The target was ferrous iron transport protein A, a small protein of the bacterial Feo system for iron uptake. Its binding site consisted of a protruding loop and the strands beside it, a mixture of nonpolar and charged surface.

Target sequence: MTTSDISKSNTQTITTLDVLPPNHRGTITCVHGAGAFKKRILGMGIVAGTEIETVRSAPLGDPVEYRLKGYCLSLRKSEAKLIEINNVTEIK

The starting design was a helical minibinder of 85 residues: GPSEEERIEHSARFALELFKTYVEGKDLSPEERRREIKKVVKAVMNKPEYRYDLRMFLKYFPNQPISPSDREIYNEVKEIYKELQ

Predicted structure:
């Protein structure tokens, strides 16, 4: 830990979709992975520039339910870890 | 907002994906697979906020075309749910 960590949080913090809390939204910046996974994710409309929000987790923590452009989908945390987001904000 | 039918389908499919998450693509013996599904069924039954999803899962999928592997999961869940009643 250094003394330089006193600066304020940046609202543009890049993170991954798996840590986006319920009732929060983020903007997709990058989708990692390849092959069938990438094709499936892109087919769901999960592409850079798109807003996505977390609706709820399952009772055991996995999978997680998301919403994007009026469409609901579920992703496992292992899948969501491959999706980078920024601009995380709480939805009232 | 979504129609009642859309809400029912959404809830049922959420439950289906929940069960698939714990068994799909894993090298499980039949006993291990049953144990995993039972664990999830118990977790869902014990939490009111997920009970609707389980009810819609059991109600929605008998009348829907789904893959053979998804049908197998449905049948396993249904059997375990009946045993736990």
């Amino acid at each position: 830990m250094t003394t330089s960590d006193i600066s304020k949080s940046n609202t543009q913090t890049i993170t991954t979709l798996d840590v986006l809390p319920p009732n929060h939204r983020g903007t997709i910046t990058c989708v990692h992975g390849a092959g069938a996974f990438k094709k499936r994710i892109l087919g769901m409309g999960i592409v850079a520039g798109t807003e996505i929000e977390t609706v709820r987790s399952a009772p055991l923590g996995d999978p997680v339910e998301y919403r994007l452009k009026g469409y609901c989908l579920s992703l496992r945390k292992s899948e969501a870890k491959l999706i980078e987001i920024n601009n995380v904000t709480e939805i009232k | 907002g979504p129609s009642e039918e859309e809400r029912i389908e959404h809830s049922a499919r959420f439950a289906l994906e929940l069960f698939k998450t714990y068994v799909e693509g894993k090298d499980l013996s039949p006993e291990e697979r049953r144990r995993e599904i039972k664990k999830v069924v118990k977790a869902v039954m014990n939490k009111p906020e997920y009970r609707y999803d389980l009810r819609m899962f059991l109600k929605y999928f008998p009348n829907q075309p789904i893959s053979p592997s998804d049908r197998e999961i449905y049948n396993e869940v249904k059997e375990i749910y009946k045993e736990l009643q």

On the target, the loop ran from A58 through P59, L60, G61 and D62 to P63. The strands contributed R56, S57, V64, E65, C72 and S74, while R76 lay in another loop. All structures and binding outcomes here were computed, not measured. Each step tested one mutation in the working design, meaning the best design up to that point.

The first step, V to Y at position 44, seemed unfavorable to binding in the prediction. The binder's V44, in helix 2, had only grazed the target's P59. With tyrosine there, the model could not place the binder reliably, so no new contacts could be read. The much larger side chain may have been hard to accommodate in this version of the interface.

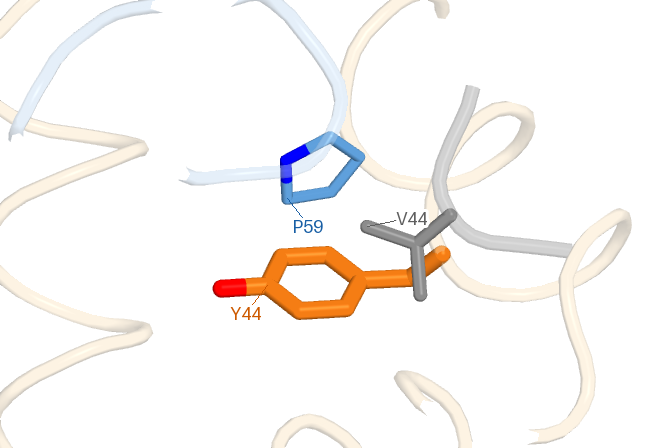
V to Y at position 44 near the target's P59, with the old side chain in gray, the new one in orange and target residues in blue. Here and below, any dashes link polar atoms that lie close in one sampled model; the text goes by what most predictions agree on, which may be fewer bonds.

K to N at position 47 gave a binder predicted to be on par with the working design. From a binder loop, K47 had lain against the target's P59 and hydrogen-bonded to its backbone. The shorter asparagine lost the bond and only brushed the proline, which suggested that the bond contributed little. The lysine stayed.

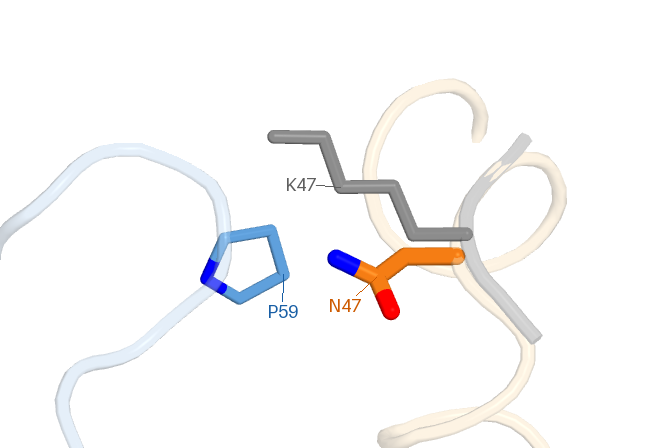
K to N at position 47, beside the target's P59.

The model suggested that D to Q at position 53 hindered recognition of the target. The binder's D53, in helix 3, had formed a salt bridge with the target's R56, and the variant had no dependable pose. Glutamine can hydrogen-bond but is longer and uncharged, so the missing charge pair was a plausible cause.

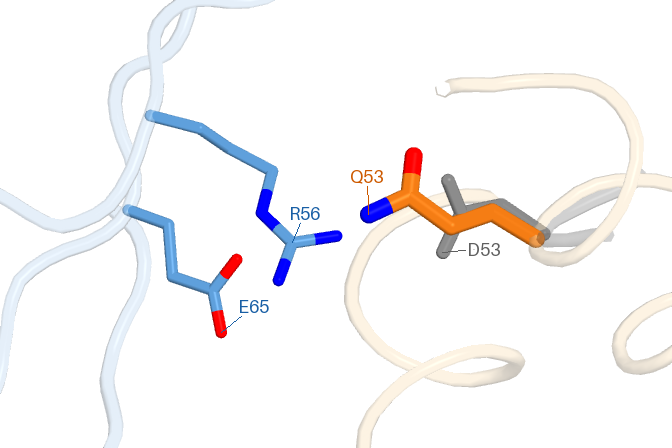
D to Q at position 53, with the target's R56 and E65.

For D to W at position 53, the computed result was weaker binding. This mutation also removed the charge facing the target's R56, and again the binder's placement was uncertain. Tryptophan can stack against arginine, but it apparently made no adequate substitute for the aspartate.

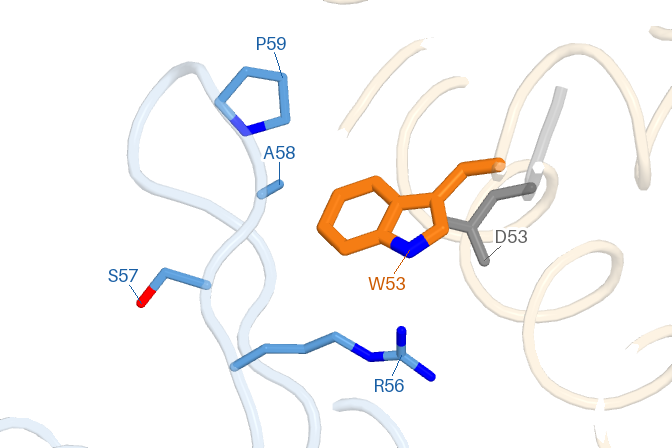
D to W at position 53, with the target's R56, S57, A58 and P59.

The variant with E to P at position 24 showed a large predicted loss in affinity. The binder's E24, in the loop after helix 1, had made a salt bridge with the target's R76. No trustworthy pose emerged with proline, which removes the charge, restricts the backbone and lacks an amide hydrogen. This step alone could not separate those effects.

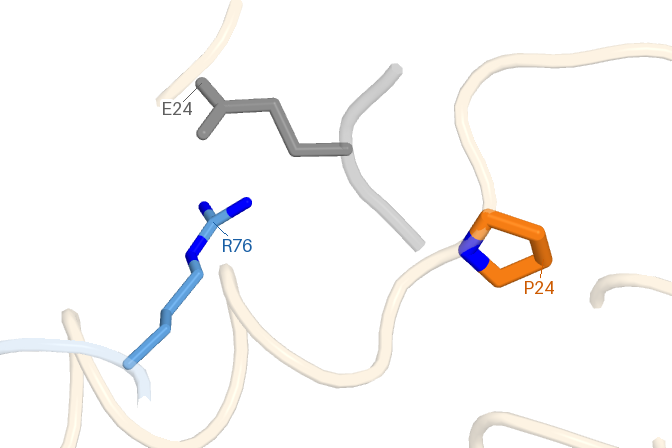
E to P at position 24 near the target's R76, with the variant laid onto the earlier design's pose.

The computed verdict on E to K at position 24 was essentially unchanged binding, and the mutation was not kept. The salt bridge gave way to a positive charge close to the target's R76, normally a repulsive arrangement. However, the backbone of the binder's T21 gained a hydrogen bond to R76, and its Y22 gained one to the backbone of the target's L60. These may have compensated, although nonpolar contact was also lost between the binder's F14 and the target's A58, and between T21 and R76. Since even a reversed charge was tolerated, proline had probably done its harm largely through the backbone.

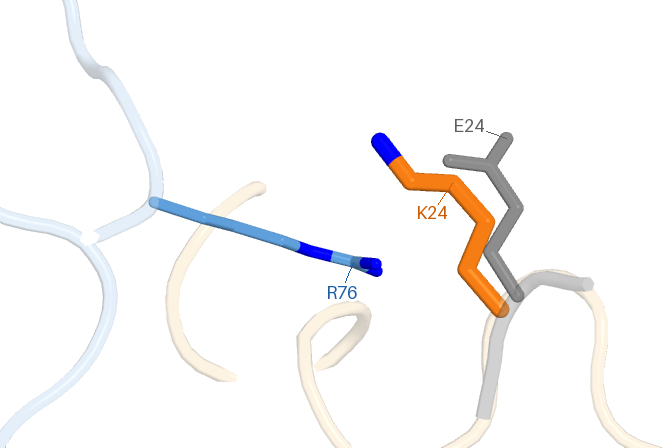
E to K at position 24, facing the target's R76.

It seemed from the prediction that E to K at position 17 was unfavorable to binding. The binder's E17, in helix 1, had rested against the target's S74, and the lysine variant could not be positioned with confidence. That modest contact hardly explained the result. One possibility was that the new positive charge sat poorly near the target's R76.

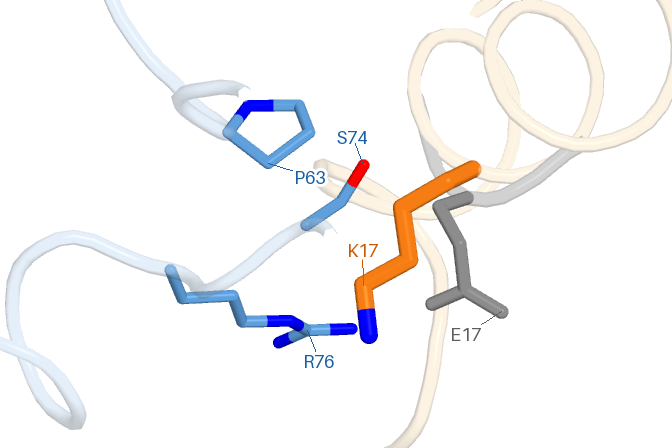
E to K at position 17, with the target's P63, S74 and R76.

With K to H at position 47, the binder was expected to do about as well as the working design. Histidine still lay against the target's P59 but made no hydrogen bond to its backbone, and the binder's L18 lost contact with the same proline. As with asparagine, the bond appeared dispensable, and the working design stayed as it was.

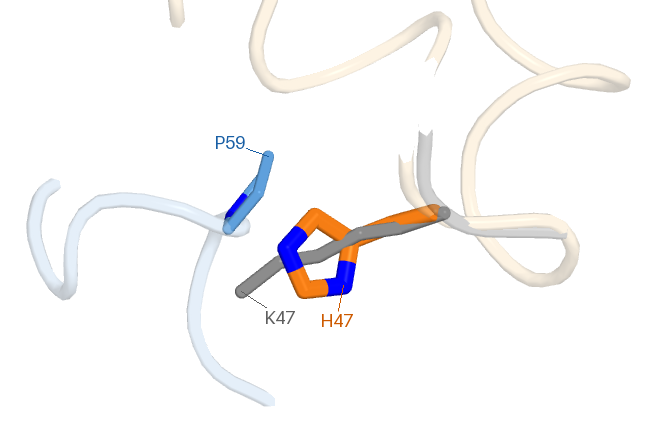
K to H at position 47, next to the target's P59.

According to the model, Y to R at position 50 impaired recognition. The binder's Y50, in helix 3, had covered the target's R56, S57, A58 and P59 and hydrogen-bonded to the backbone of S57. The arginine variant found no reliable pose. A flat ring suits such a stretch of backbone and small side chains, whereas arginine probably covered it less well and brought positive charge toward R56.

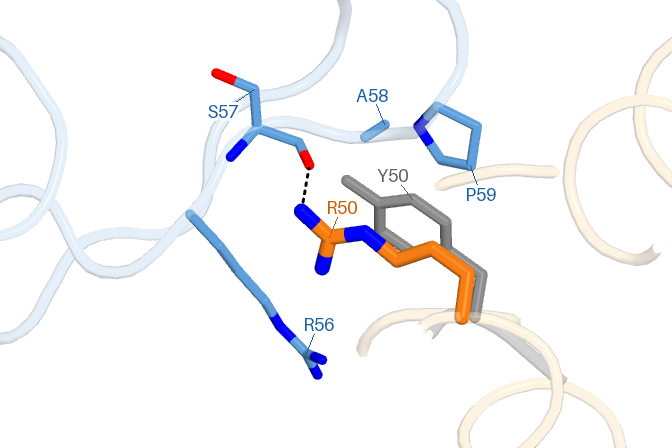
Y to R at position 50, with the target's R56, S57, A58 and P59.

Weaker binding was computed for F to S at position 14. From helix 1, the binder's F14 had pressed against the target's R56, A58 and E65. Even charged residues such as these have hydrocarbon stems on which a ring can rest. Serine, small and polar, likely left that surface uncovered, though the variant's pose was too uncertain to confirm it.

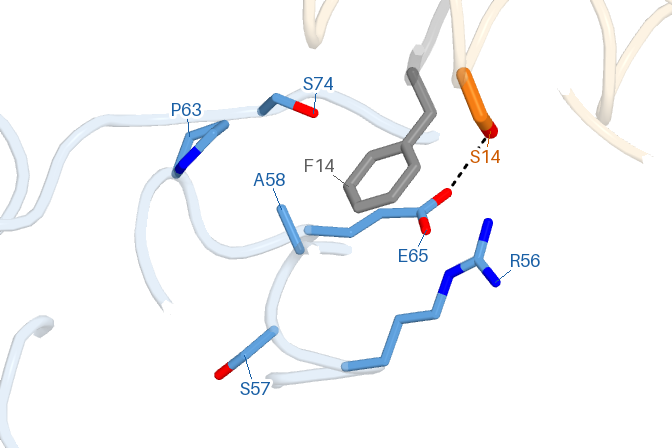
F to S at position 14, with the target's R56, S57, A58, P63, E65 and S74.

The variant with L to A at position 18 showed a large predicted gain in affinity and became the working design. The binder's L18, in helix 1, had contacted the target's A58, P59 and P63, while alanine only skimmed A58 and P63. Elsewhere, the binder's Y22 gained a hydrogen bond to the backbone of the target's L60, and its V44 settled against P59. The binder's E17 lost contact with S74, and its T21 no longer rested on P63 or R76.

The leucine may have been propping the two proteins apart, so that trimming it let the target's loop seat better. A side chain that touches the target is not necessarily helping.

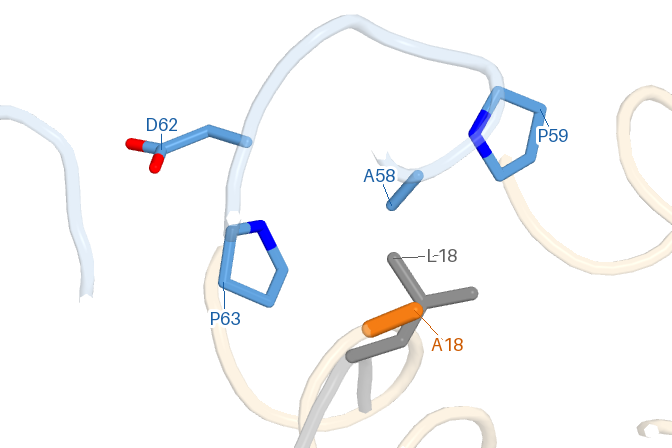
L to A at position 18, with the target's A58, P59, D62 and P63.

The model's verdict on F to I at position 14, made with A18 in place, was greatly reduced binding. Isoleucine kept contact with the target's E65 but lost R56 and A58. The binder's T21 regained contact with the target's P63 and R76, and its Y22 with D62, without rescuing the result. Being hydrophobic was apparently not enough, since this shorter, branched side chain lacked the ring's reach.

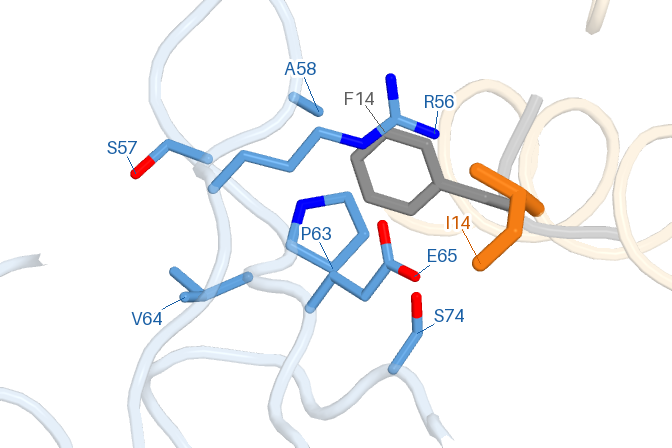
F to I at position 14, with the target's R56, S57, A58, P63, V64, E65 and S74.

Placed in the working design, E to Q at position 24 appeared unfavorable to predicted binding. Glutamine kept a hydrogen bond to the target's R76 but gave up the salt bridge. Charge might seem the obvious explanation, yet lysine had been tolerated here in the starting design. The salt bridge may have mattered more once A18 was present, but the contacts did not settle the question.

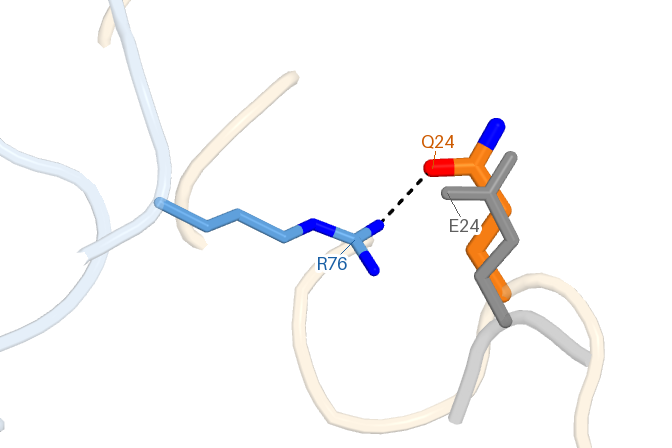
Glutamate changed to glutamine at position 24, facing the target's R76.

P to G at position 62 left the binder likely level with the working design in the prediction. Neither residue made lasting contact with the target from this binder loop. Glycine allows far more backbone freedom than proline, but that seemed not to matter to the interface, and the proline was retained.

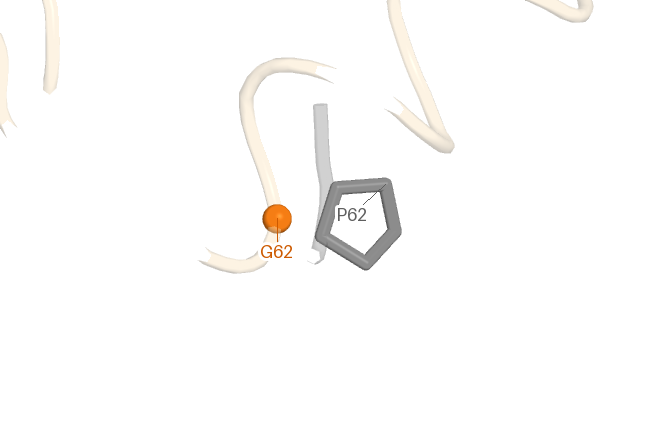
P to G at binder position 62, with no target residue close enough to be drawn.

The model indicated that E to G at position 49 had no real effect on recognition, so it was not carried forward. In the working design, the binder's E49, in helix 3, had hydrogen-bonded to the target's R56 through its backbone. Glycine made only a glancing contact with R56, while the binder's T21 came to rest on the target's P63 and R76, and its K47 on P59. Either these changes balanced out or the original bond was worth little.

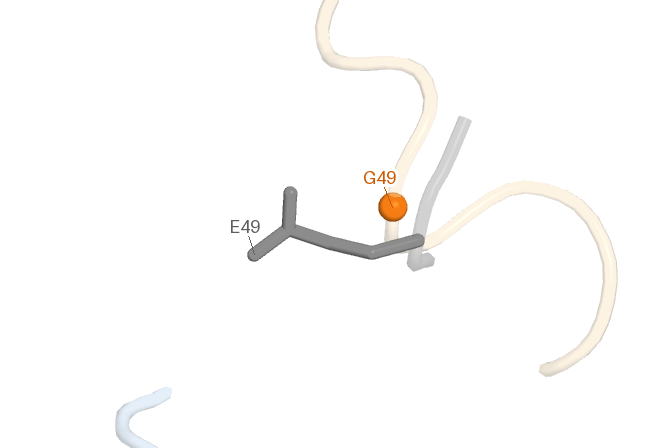
E to G at position 49, with no target residue close enough to be drawn.

When D to W at position 53 was tried again, now alongside A18, the computed binding was much weaker. This time the contacts could be read. Tryptophan lay across the target's R56, A58 and P59, and the binder's F14 extended to the target's P63, V64 and S74, but the salt bridge to R56 was gone. Every replacement at this position had removed the negative charge and fared worse, suggesting that extra surface contact could not stand in for it.

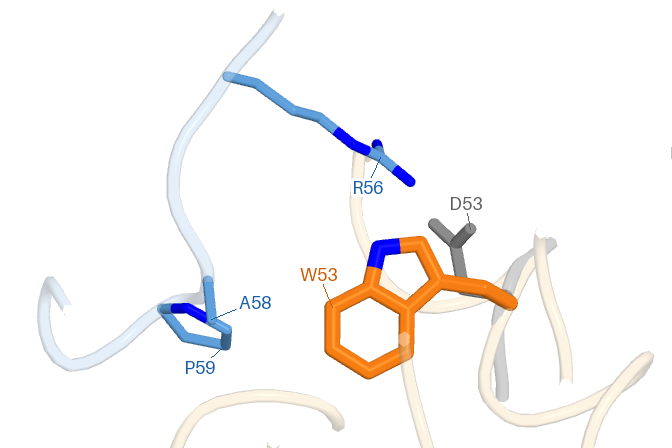
D to W at position 53, with the target's R56, A58 and P59.

The variant with F to L at position 14 suffered a large predicted loss in affinity. The ring had spanned the target's R56, A58 and E65, and with leucine the model could not settle on a pose. Taken with serine and isoleucine, this pointed to a need for phenylalanine's size and flat shape.

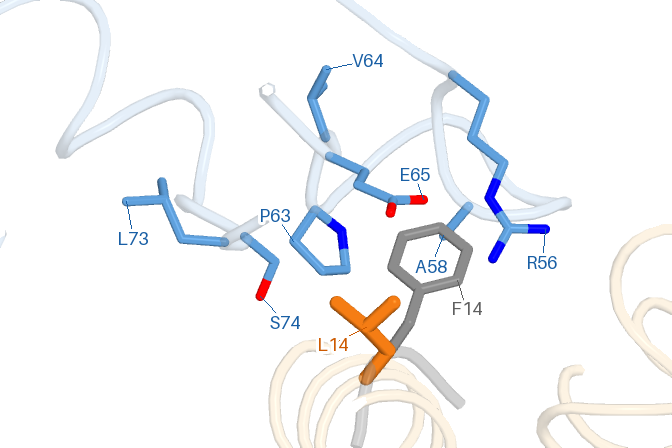
F to L at position 14, with the target's R56, A58, P63, V64, E65, L73 and S74.

The computed verdict on V to Y at position 44, this time with A18 present, was improved binding, and the variant became the working design. Tyrosine lay against the target's P59, as valine had in this background, and aromatic rings generally stack well on proline. The binder's F14 also spread onto the target's S57, P63 and V64, while its E49 lost the backbone bond to R56.

The same mutation had lowered predicted binding in the starting design, which differed only at position 18. Removing the leucine may have opened room around the target's loop, or shifted the binder enough for the ring to fit.

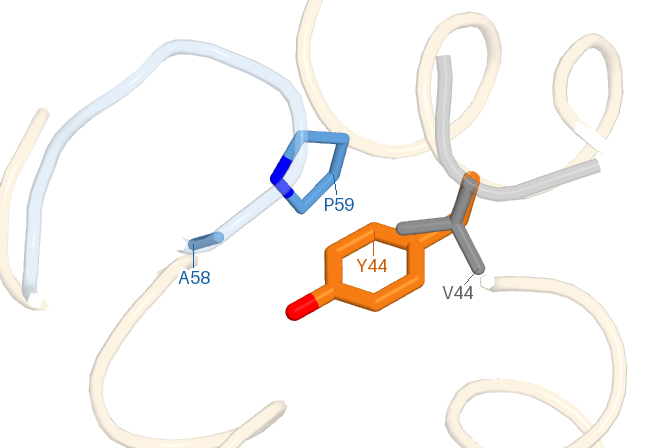
V to Y at position 44, with the target's A58 and P59.

D to E at position 70 seemed inconsequential for predicted binding and was not kept. In the binder's helix 4, neither residue had a persistent contact with the target. The mutation preserved the charge and added only a methylene group, so there was little for the interface to respond to.

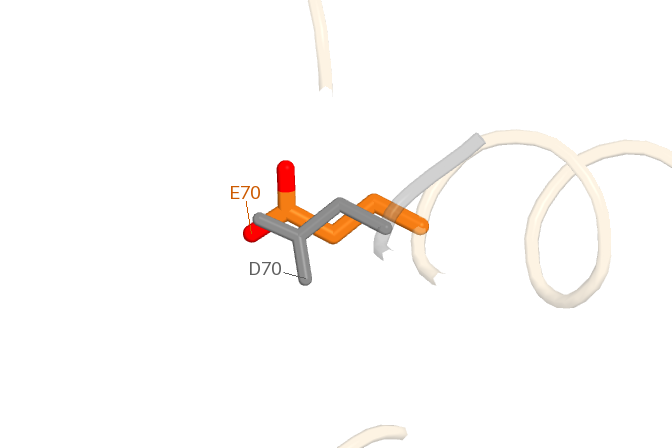
D to E at position 70, with no target residue close enough to be drawn.

The best design overall carried L to A at position 18 and V to Y at position 44. It was predicted to bind far better than the start, with a confidently modelled interface.

Final sequence: GPSEEERIEHSARFALEAFKTYVEGKDLSPEERRREIKKVVKAYMNKPEYRYDLRMFLKYFPNQPISPSDREIYNEVKEIYKELQ

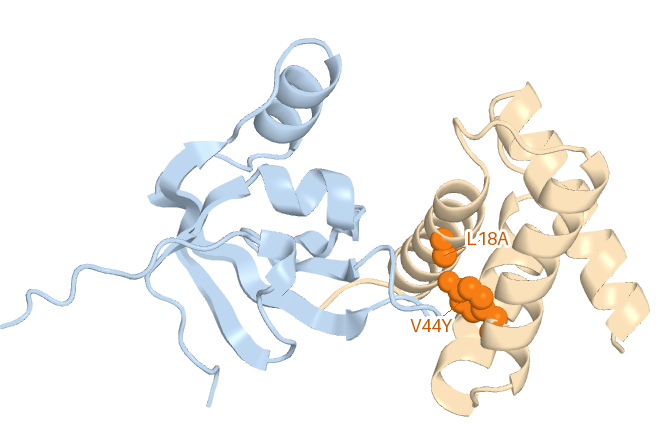
The whole final complex, with the target in pale blue, the binder in pale orange and the side chains that differ from the start as orange spheres.

Taken together, the predictions favored a binder that left room for the target's A58 to P63 loop and surrounded it with aromatic rings. That meant a small side chain at binder position 18 and, only in its company, tyrosine at 44 against the target's P59. They favored phenylalanine at 14, spread across the target's strands, and tyrosine at 50, covering S57 to P59 and bonding to the target's backbone. The binder's H10, T21, Y22 and A43 also lined the interface, but their importance went untested.

Among the charges, the predictions most clearly favored aspartate at binder position 53, paired with the target's R56. Glutamate at 24, facing R76, was never bettered, though the evidence for needing its charge was mixed. Positions 47, 49, 62 and 70 tolerated the mutations tried. The choices to avoid, by these predictions, were leucine's bulk at 18, smaller nonaromatic residues at 14, the positive residues tried at 17 and 50, proline or glutamine at 24, and loss of the negative charge at 53.